# Reviewing a minibinder against a Rhodobacter monooxygenase

The binder covered a largely helical face of an antibiotic biosynthesis monooxygenase from an unclassified Rhodobacter, where methionine, isoleucine and aromatic side chains lay among charged ones.

Target sequence: MIAIIFEVFPKKGKVEEYLDIAARMRPMVENVEGFISVERFRSISNPDKLLSISYFVDEAAVARWRNLSEHRTAQSKGRSDIFDDYRIKVLSVIRDYGMDDREQAPTDSLKSHGS

Starting minibinder, 94 residues in five helices: SLREMQINIIAQIMLQLFSEEEVKNVVEEIGAPDSYKEEMLSIYKEFKSSNLSKDEKEEYIDEFARILDEALEEANNEELFNELVSFRQDLFFN

Co-folded model of the target and the binder:
């Protein structure tokens, strides 16, 4: 499973417009084979910072999303200056567990259960 | 269709996130008749200068998308269409 961390800093006054467009993109990404989920968060300490966390079954699914156009061009920058900054992290998920779903929990966390 | 969805999102990006100069630059690059340019810029100016409800904004986005699609088809400018889709895509995963 692949996780994508997308940190974005839209220009002042553009956060809500960016979020509206993101909502319109949602049906397109949901139709990508191997897409699992996406959720967006607004930073508490910096209201101009957004975080997107998305999950895909593998890197091929990520590539299908990234290249949703048949003829993706490499030269799309410079059309508009939407961001002050952004960063992307592509992560392999080593463990995935929760409060109830414990199969992938670390062994020491399982042994300490029952205290 | 996929193309209709892509054009609609590009229209929303141009109306909500682009400056007038940025819209002018894209519209001029299409290479369609000037009537398309005049209509798209008129819609942009009305969208930016008006106090629009959510439903009214959607109407402007739909109209701009229709004209943008017609202009791109008239000019047979598939290269610019693909570049705008790539720009949109870079906003959500570069």
């Amino acid at each position: 499973m692949i996780a994508i961390i997308f940190e974005v800093f839209p220009k002042k006054g553009k956060v809500e417009e960016y979020l509206d467009i993101a909502a319109r993109m949602r049906p397109m990404v949901e139709n990508v084979e191997g897409f699992i989920s996406v959720e967006r968060f607004r930073s508490i300490s910096n209201p101009d910072k957004l975080l997107s966390i998305s999950y895909f079954v593998d890197e091929a699914a990520v590539a299908r999303w990234r290249n949703l156009s048949e003829h993706r061009t490499a030269q799309s920058k410079g059309r508009s200056d939407i961001f002050d900054d952004y960063r992307i992290k592509v992560l392999s998920v080593i463990r995935d567990y929760g409060m109830d779903d414990r199969e992938q929990a670390p062994t020491d966390s399982l042994k300490s259960h029952g205290s | 269709s996929l193309r209709e969805m892509q054009i609609n999102i590009i229209a929303q990006i141009m109306l909500q996130l682009f400056s007038e100069e940025e819209v002018k630059n894209v519209v001029e690059e299409i290479g369609a008749p000037d009537s398309y340019k005049e209509e798209m810029l008129s819609i942009y100016k009305e969208f930016k200068s008006s106090n629009l409800s959510k439903d009214e904004k959607e109407e402007y986005i739909d109209e701009f998308a229709r004209i943008l699609d017609e202009a791109l088809e008239e000019a047979n400018n598939e290269e610019l269409f693909n570049e705008l889709v790539s720009f949109r895509q870079d906003l959500f995963f570069n």

Structures and outcomes alike were computed rather than measured, with each change judged by how well its modelled complex was rated. Each step was built on the best design so far, the current lead, and compared with it. Residues belong to the binder unless labelled as the target's.

## Helix 2 and the nonpolar contacts

Step 1, Q16→F + E22→S + N25→E, scored above the starting design. On helix 1, F16 kept the glutamine's contact with target E17 and also reached target I21. On helix 2, S22 hydrogen-bonded to target D81, where the glutamate had engaged target S80 and the D81 backbone. E25 gave an idle position a salt bridge to target K77. Moving an acid from beside an aspartate to beside a lysine plausibly helped, but the pose shifted too, so credit could not be assigned. All three were carried forward.

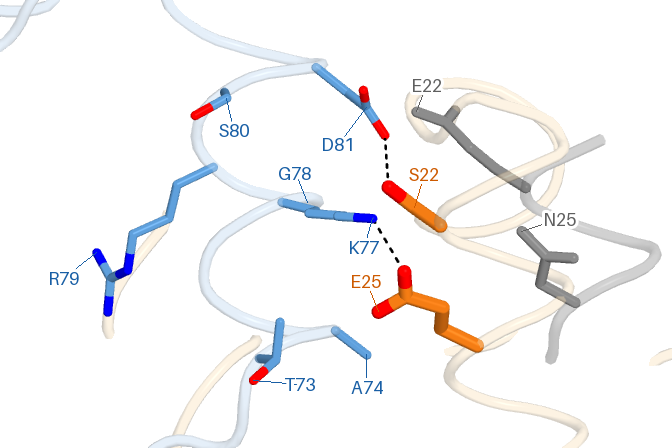
E22→S and N25→E near target K77, S80 and D81, with old side chains gray, new ones orange and target residues blue. The close-ups each come from a single predicted structure, whose polar contacts are dashed; the discussion ignores those that don't recur across predictions.

Step 2, M5→Q + F18→L + E21→Q + F87→L, scored far below the current lead. M5 had rested on target M28, loop residue F18 on target G78 and I82, and F87 on target Q75, G78 and R79; E21 had only grazed target K77. The variant could not be placed reliably, so lost nonpolar surface was only a possible cause.

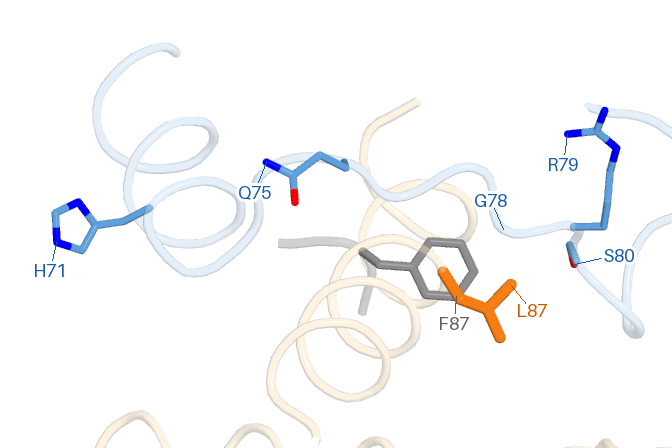
F87→L near target Q75, G78 and R79.

Step 3, R88→M alone, was expected to enhance affinity and was kept. On helix 5, the arginine had leaned on target M25, whereas methionine reached both target M25 and M28. A flexible, uncharged chain probably suited this greasy patch better. Elsewhere, E29 gained a salt bridge to target R72.

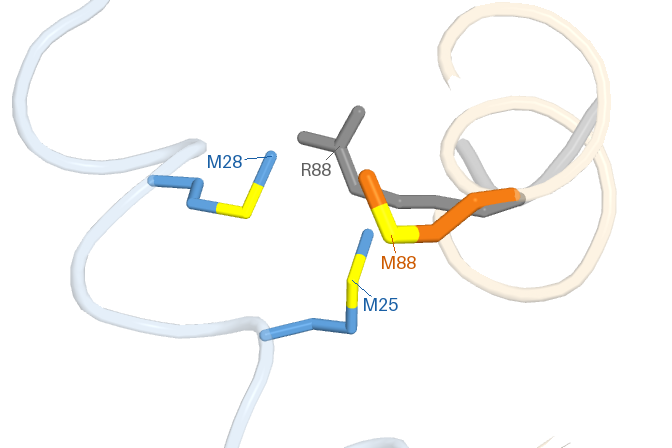
R88→M beside target M25 and M28.

Step 4, F16→H + E83→Y + F92→T, was predicted to be harmful. H16 hydrogen-bonded to target E17 but left target I21, and Y83 exchanged a salt bridge with target R72 for contact with target H71 and Q75. F92, ending helix 5, had nestled among target Y18, I21, A22 and M25. Threonine reached only the last two and lost the backbone hydrogen bond to target R40, suggesting it was too small.

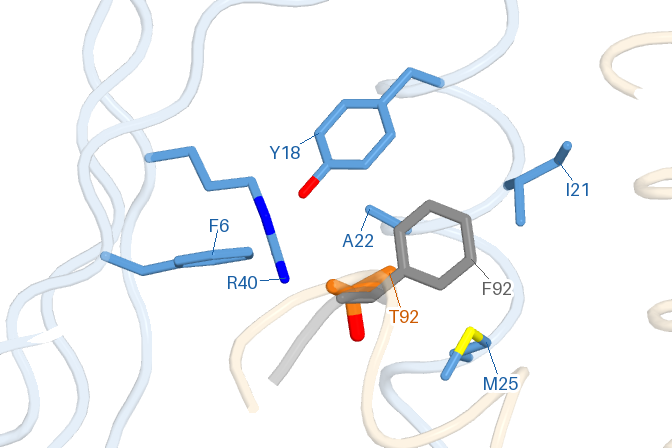
F92→T among target Y18, I21, A22, M25 and R40.

## The loop after helix 1 and the C-terminal tail

Step 5, Q12→L + F18→M + S22→D + R66→K, scored below the current lead. L12 still lay against target I21 and R24 but could not hydrogen-bond to the arginine. M18 hardly reached target I82. D22 gained a salt bridge to target K77 but sat by the like charge of target D81, and S19 lost its bonds to that aspartate. Position 66 stayed off the interface.

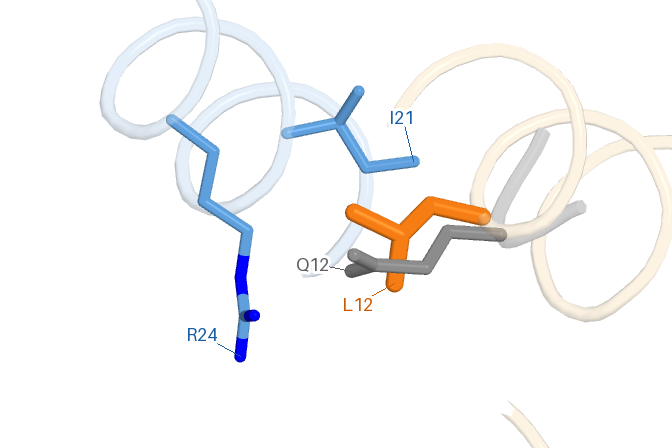
Q12→L beside target I21 and R24.

Step 6, F18→M + S22→D + F93→V, was expected to reduce affinity. M18 again made only glancing contact, and D22 again crowded target D81. In the tail, F93 had spanned target M25, V29, V38, R40 and W65, while valine settled against target F56 and W65. The pair shared with step 5 was suspect, although neither member was isolated.

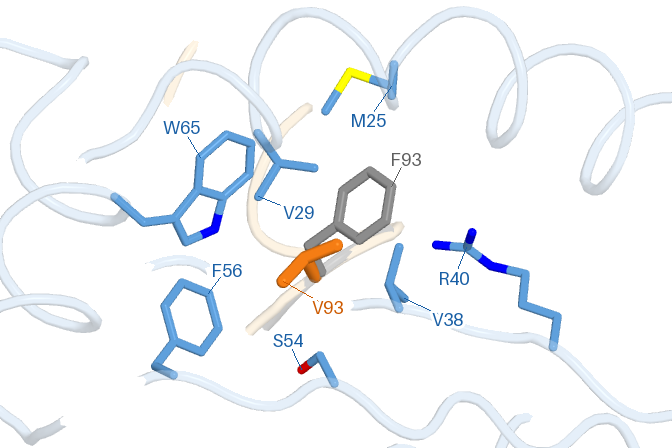
F93→V near target M25, V29, V38, F56 and W65.

Step 7, L17→D + F93→M + N94→L, was predicted to be very harmful, and the pose moved. L17 had closed helix 1 against target K14, E17, I21 and I82. Aspartate paired with target K14 but abandoned target I21 and met the negative charge of target E17, probably a poor trade. M93 touched only target F6, and L94 lost the asparagine's hold on target R66 and I88.

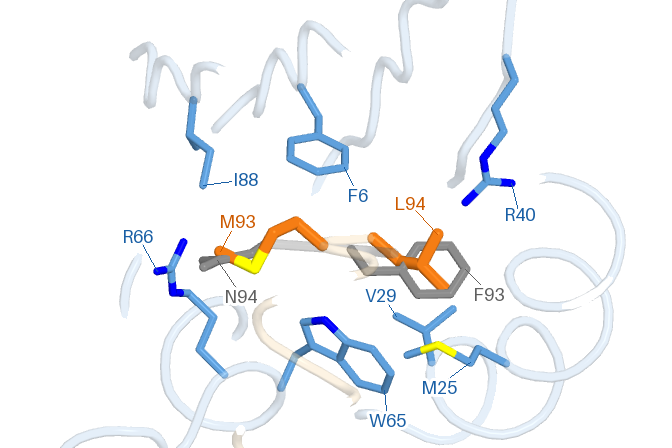
F93→M and N94→L near target F6, W65, R66 and I88.

Step 8, Q6→I + L17→E + F18→L + E79→W, scored far below the current lead. Q6 had merely brushed target M28, while E79 had formed a salt bridge with target R72. No dependable pose emerged, leaving the new contacts unknown. As in step 7, an acid had replaced L17 in partly nonpolar surroundings, which may have contributed.

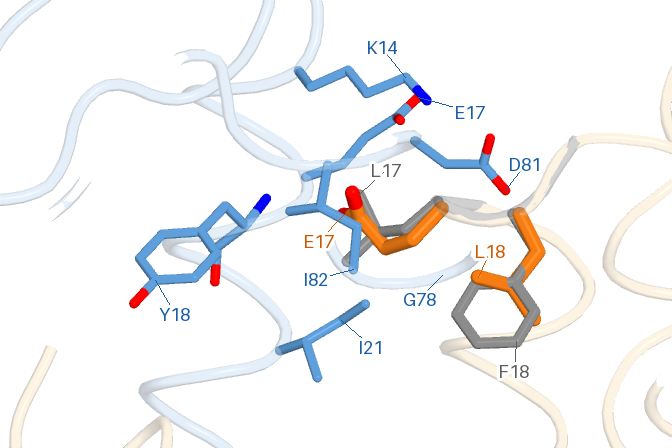
L17→E and F18→L near target K14, E17, I21 and I82, with the variant laid onto the earlier design's pose.

Step 9, I13→V + S19→N + M88→Y, was expected to reduce affinity. V13 kept the isoleucine's contact with target I21, and in the loop N19 preserved the serine's bonds to target D81 while adding one to target K14. Y88 touched target M25 but not M28, perhaps because a rigid ring could not follow the surface as methionine had.

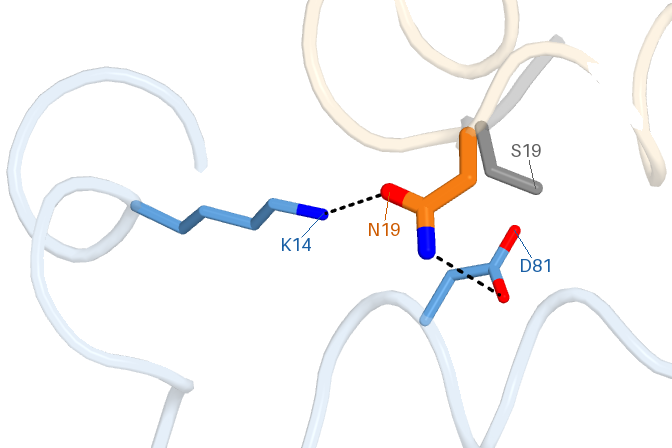
S19→N near target K14 and D81.

Step 10, L17→I + S19→Q + E79→R + Q89→H, was predicted to be harmful. I17 stayed on target I21 and I82 but lost the backbone bond to target K14, and Q19 gave up the side-chain bond to target D81. R79 could not replace the glutamate's salt bridge to target R72. H89 kept the glutamine's bond to the target W65 backbone and added contact with target M25. The lost polar pairings offered a likely explanation.

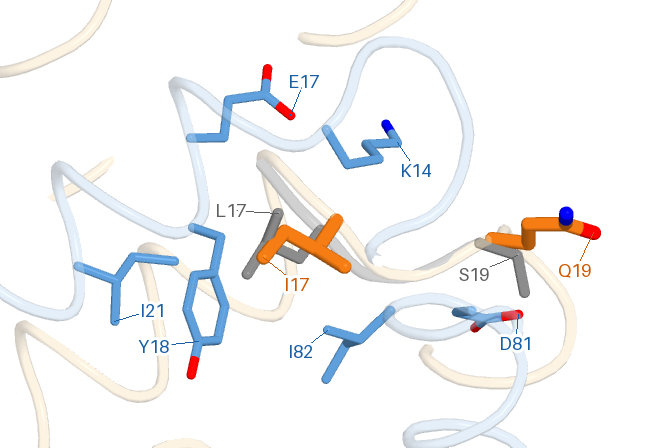
L17→I and S19→Q near target K14, I21, D81 and I82.

With F16→Y + E83→V + F92→L + F93→Y, step 11 scored below the current lead. Y16 and L92 retained their predecessors' partners, and Y93 added hydrogen bonds to target R40 and the target A22 backbone. V83 lost the salt bridge to target R72, and N94 let go of target R66. Those losses may have outweighed the tyrosine's gains.

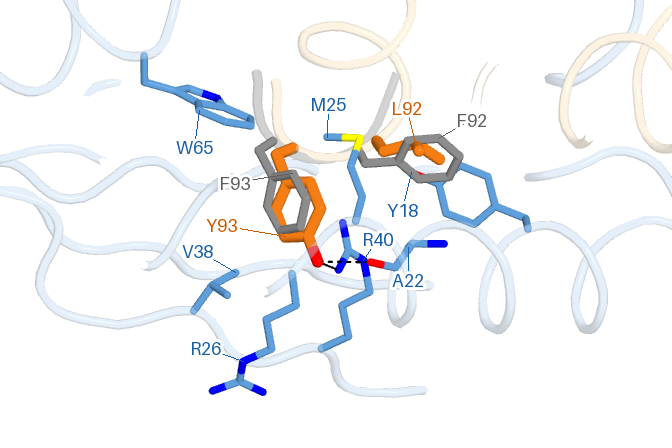
F93→Y and F92→L near target Y18, A22, M25, R40 and W65.

Step 12, I13→V + F18→L + S19→N + F93→M, was predicted to be harmless, though no better, and was not kept. V13 only skimmed target I21, L18 preserved contact with target G78 and I82, and N19 still engaged target D81. M93 lay in a nonpolar patch including target V29, F35, V38, F56 and W65. This suggested that F18→L and F93→M did not by themselves explain the earlier large drops, and pointed to M88→Y in step 9.

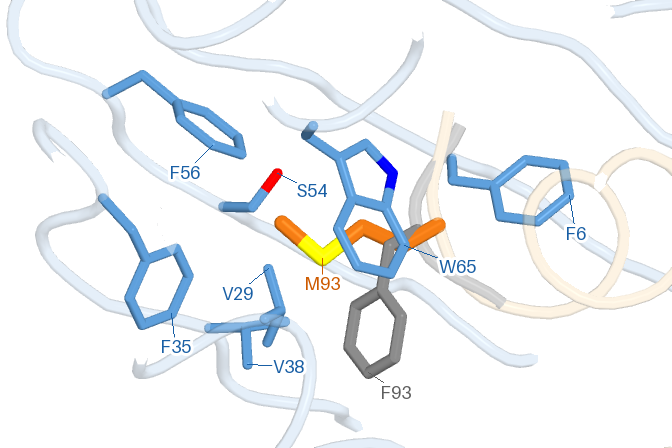
F93→M among target V29, F35, V38, F56 and W65.

## Helix 4 and the polar rim

Step 13, E58→D alone, scored about level with the current lead and was set aside. Neither acid on helix 4 held a lasting contact with the target. E29 lost its salt bridge to target R72 without evident cost.

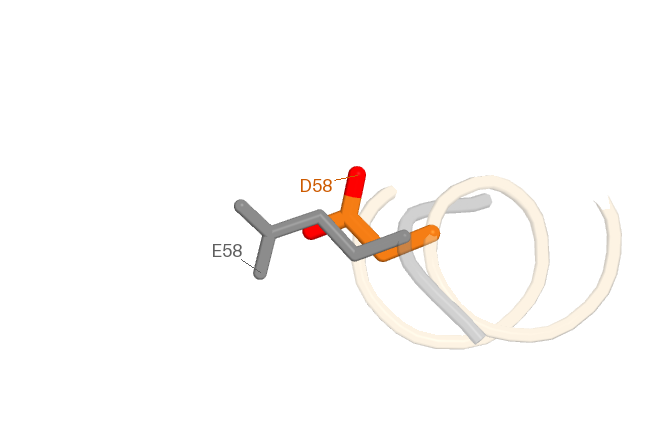
E58→D, with no target residue close enough to draw.

Step 14, Q12→E + Q89→D + D90→M + N94→Q, was expected to reduce affinity. E12 turned a hydrogen bond with target R24 into a salt bridge. However, the shorter D89 lost the bond to the target W65 backbone, and M90 touched target R79 without the aspartate's charge pairing. Q94 left target R66 for target F6. The new salt bridge apparently could not compensate.

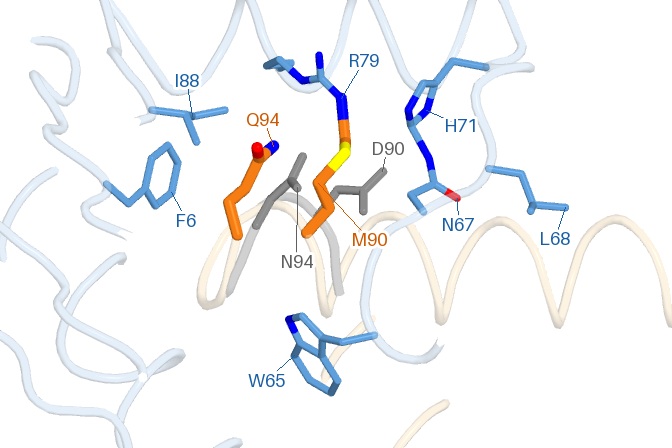
N94→Q and D90→M near target F6, W65, R79 and I88.

Step 15, I7→L + F47→V + E58→D + I67→V, was predicted to be helpful and became the current lead. These positions on helices 1, 3 and 4 had no persistent target partners before or after, so their contacts did not explain the gain. Elsewhere, N8 acquired a hydrogen bond to target R24, and Q12 bonded to target E17 and D20. Since E58→D alone had been neutral, the nonpolar substitutions may have adjusted how the helices sat together.

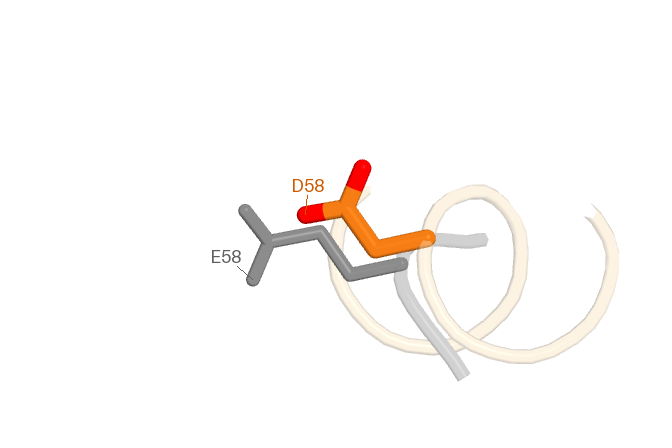
E58→D, shown without target residues because none lay near enough.

## Around target I82 and W65

Step 16, F18→V + E79→P + Q89→D, scored far below the current lead. V18 touched target D81 and I82 but no longer target G78. P79 lost the salt bridge to target R72, and proline may also have disturbed helix 5. D89 again lacked the bond to target W65 and only grazed its neighbours.

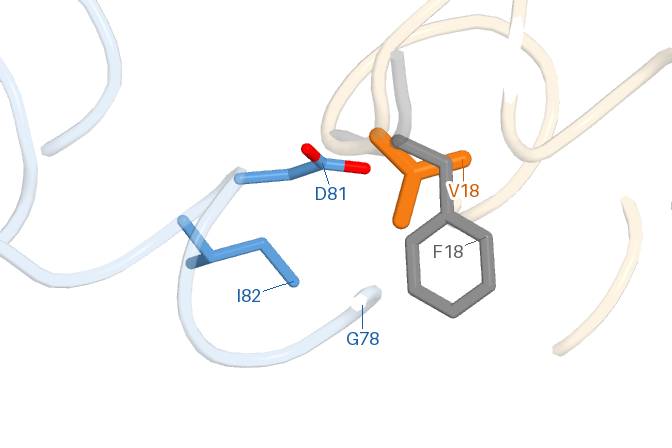
F18→V near target G78, D81 and I82.

Step 17, N94→F alone, was expected to leave affinity about unchanged and was not adopted. The terminal asparagine by then had no regular partner. Phenylalanine reached target W65, while L2 lost touch with target M28. An added aromatic contact at a presumably mobile chain end seemed to be worth little.

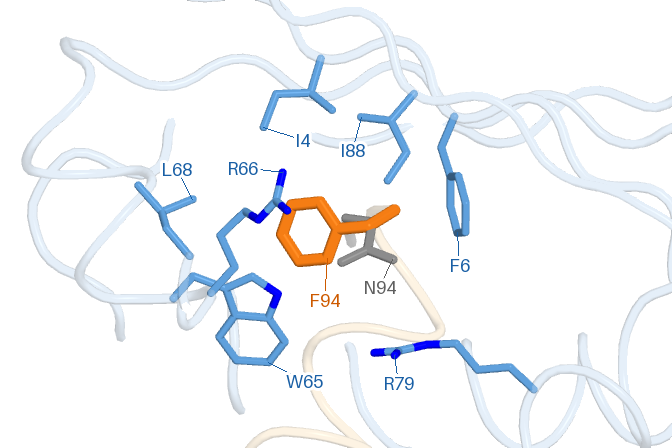
N94→F near target W65, R66 and I88.

Step 18, F18→N + E25→A + S86→P, was predicted to be strongly harmful. The small, polar N18 scarcely met target G78 and I82, and A25 forfeited the salt bridge to target K77. S86 had only brushed target L68, so any harm from proline probably came through distortion of helix 5. The three effects could not be separated.

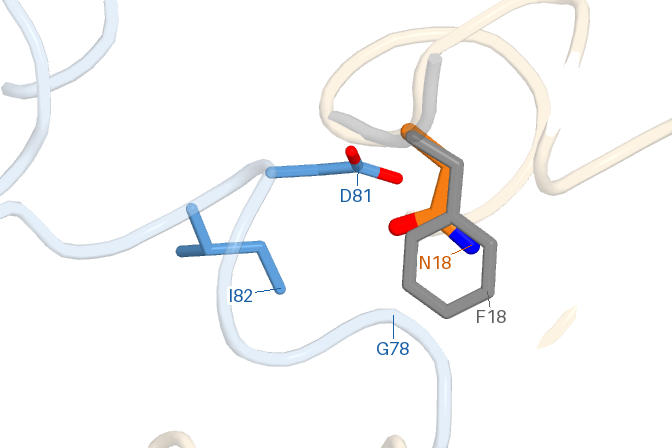
F18→N near target G78, D81 and I82.

Step 19, S22→P alone, scored below the current lead. Proline lay against target K77 and G78 but could not donate the serine's hydrogen bond to target D81, and N8 lost its bond to target R24. Together with the aspartate variants, this suggested that position 22 needed a hydrogen-bond donor, although backbone strain was also possible.

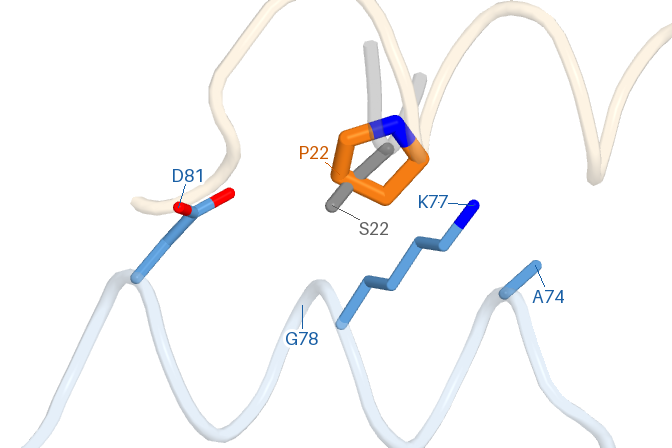
S22→P near target K77, G78 and D81.

## What the predictions favored

The best design came from step 15 and carried I7→L + Q16→F + E22→S + N25→E + F47→V + E58→D + I67→V + R88→M. It scored far above the start, with a confidently modelled interface.

Final sequence: SLREMQLNIIAQIMLFLFSEESVKEVVEEIGAPDSYKEEMLSIYKEVKSSNLSKDEKDEYIDEFARVLDEALEEANNEELFNELVSFMQDLFFN

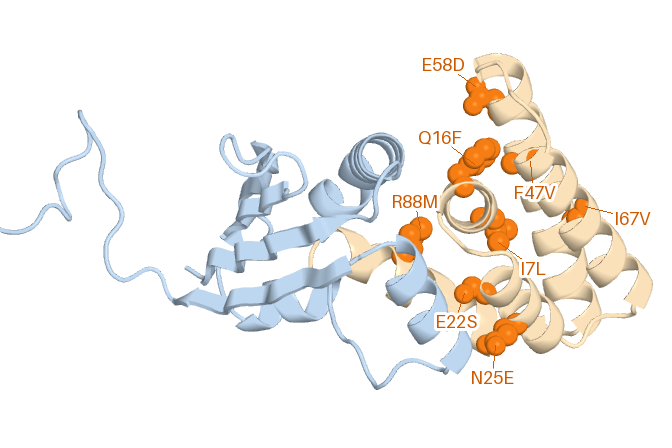
The final complex, with the target pale blue, the binder pale orange and side chains that differ from the start as orange spheres.

The predictions favored nonpolar cover for target I21, M25, M28 and I82, supplied by M5, I9, I13, L17, F18, M88, L91 and F92, with F87 against target G78 and R79. Methionine at 88 had the cleanest support. Position 18 suited phenylalanine and tolerated leucine in one combination, while 92 appeared to need a large hydrophobic side chain.

Around that core, they favored serine at 22 and a small donor at 19 for target D81, glutamate at 25 for target K77, and acids at 79 and 83 for target R72. Glutamines at 12 and 89 supplied hydrogen bonds to target R24 and the target W65 backbone. The tail seemed less decisive, with neither F93 nor N94 among the final contacts.

The changes to avoid were acids at 17, 22 or 89, small residues at 18 or 92, and proline in helices 2 or 5. Except for S22→P, these warnings rested on grouped substitutions and remained inferences about predicted binding.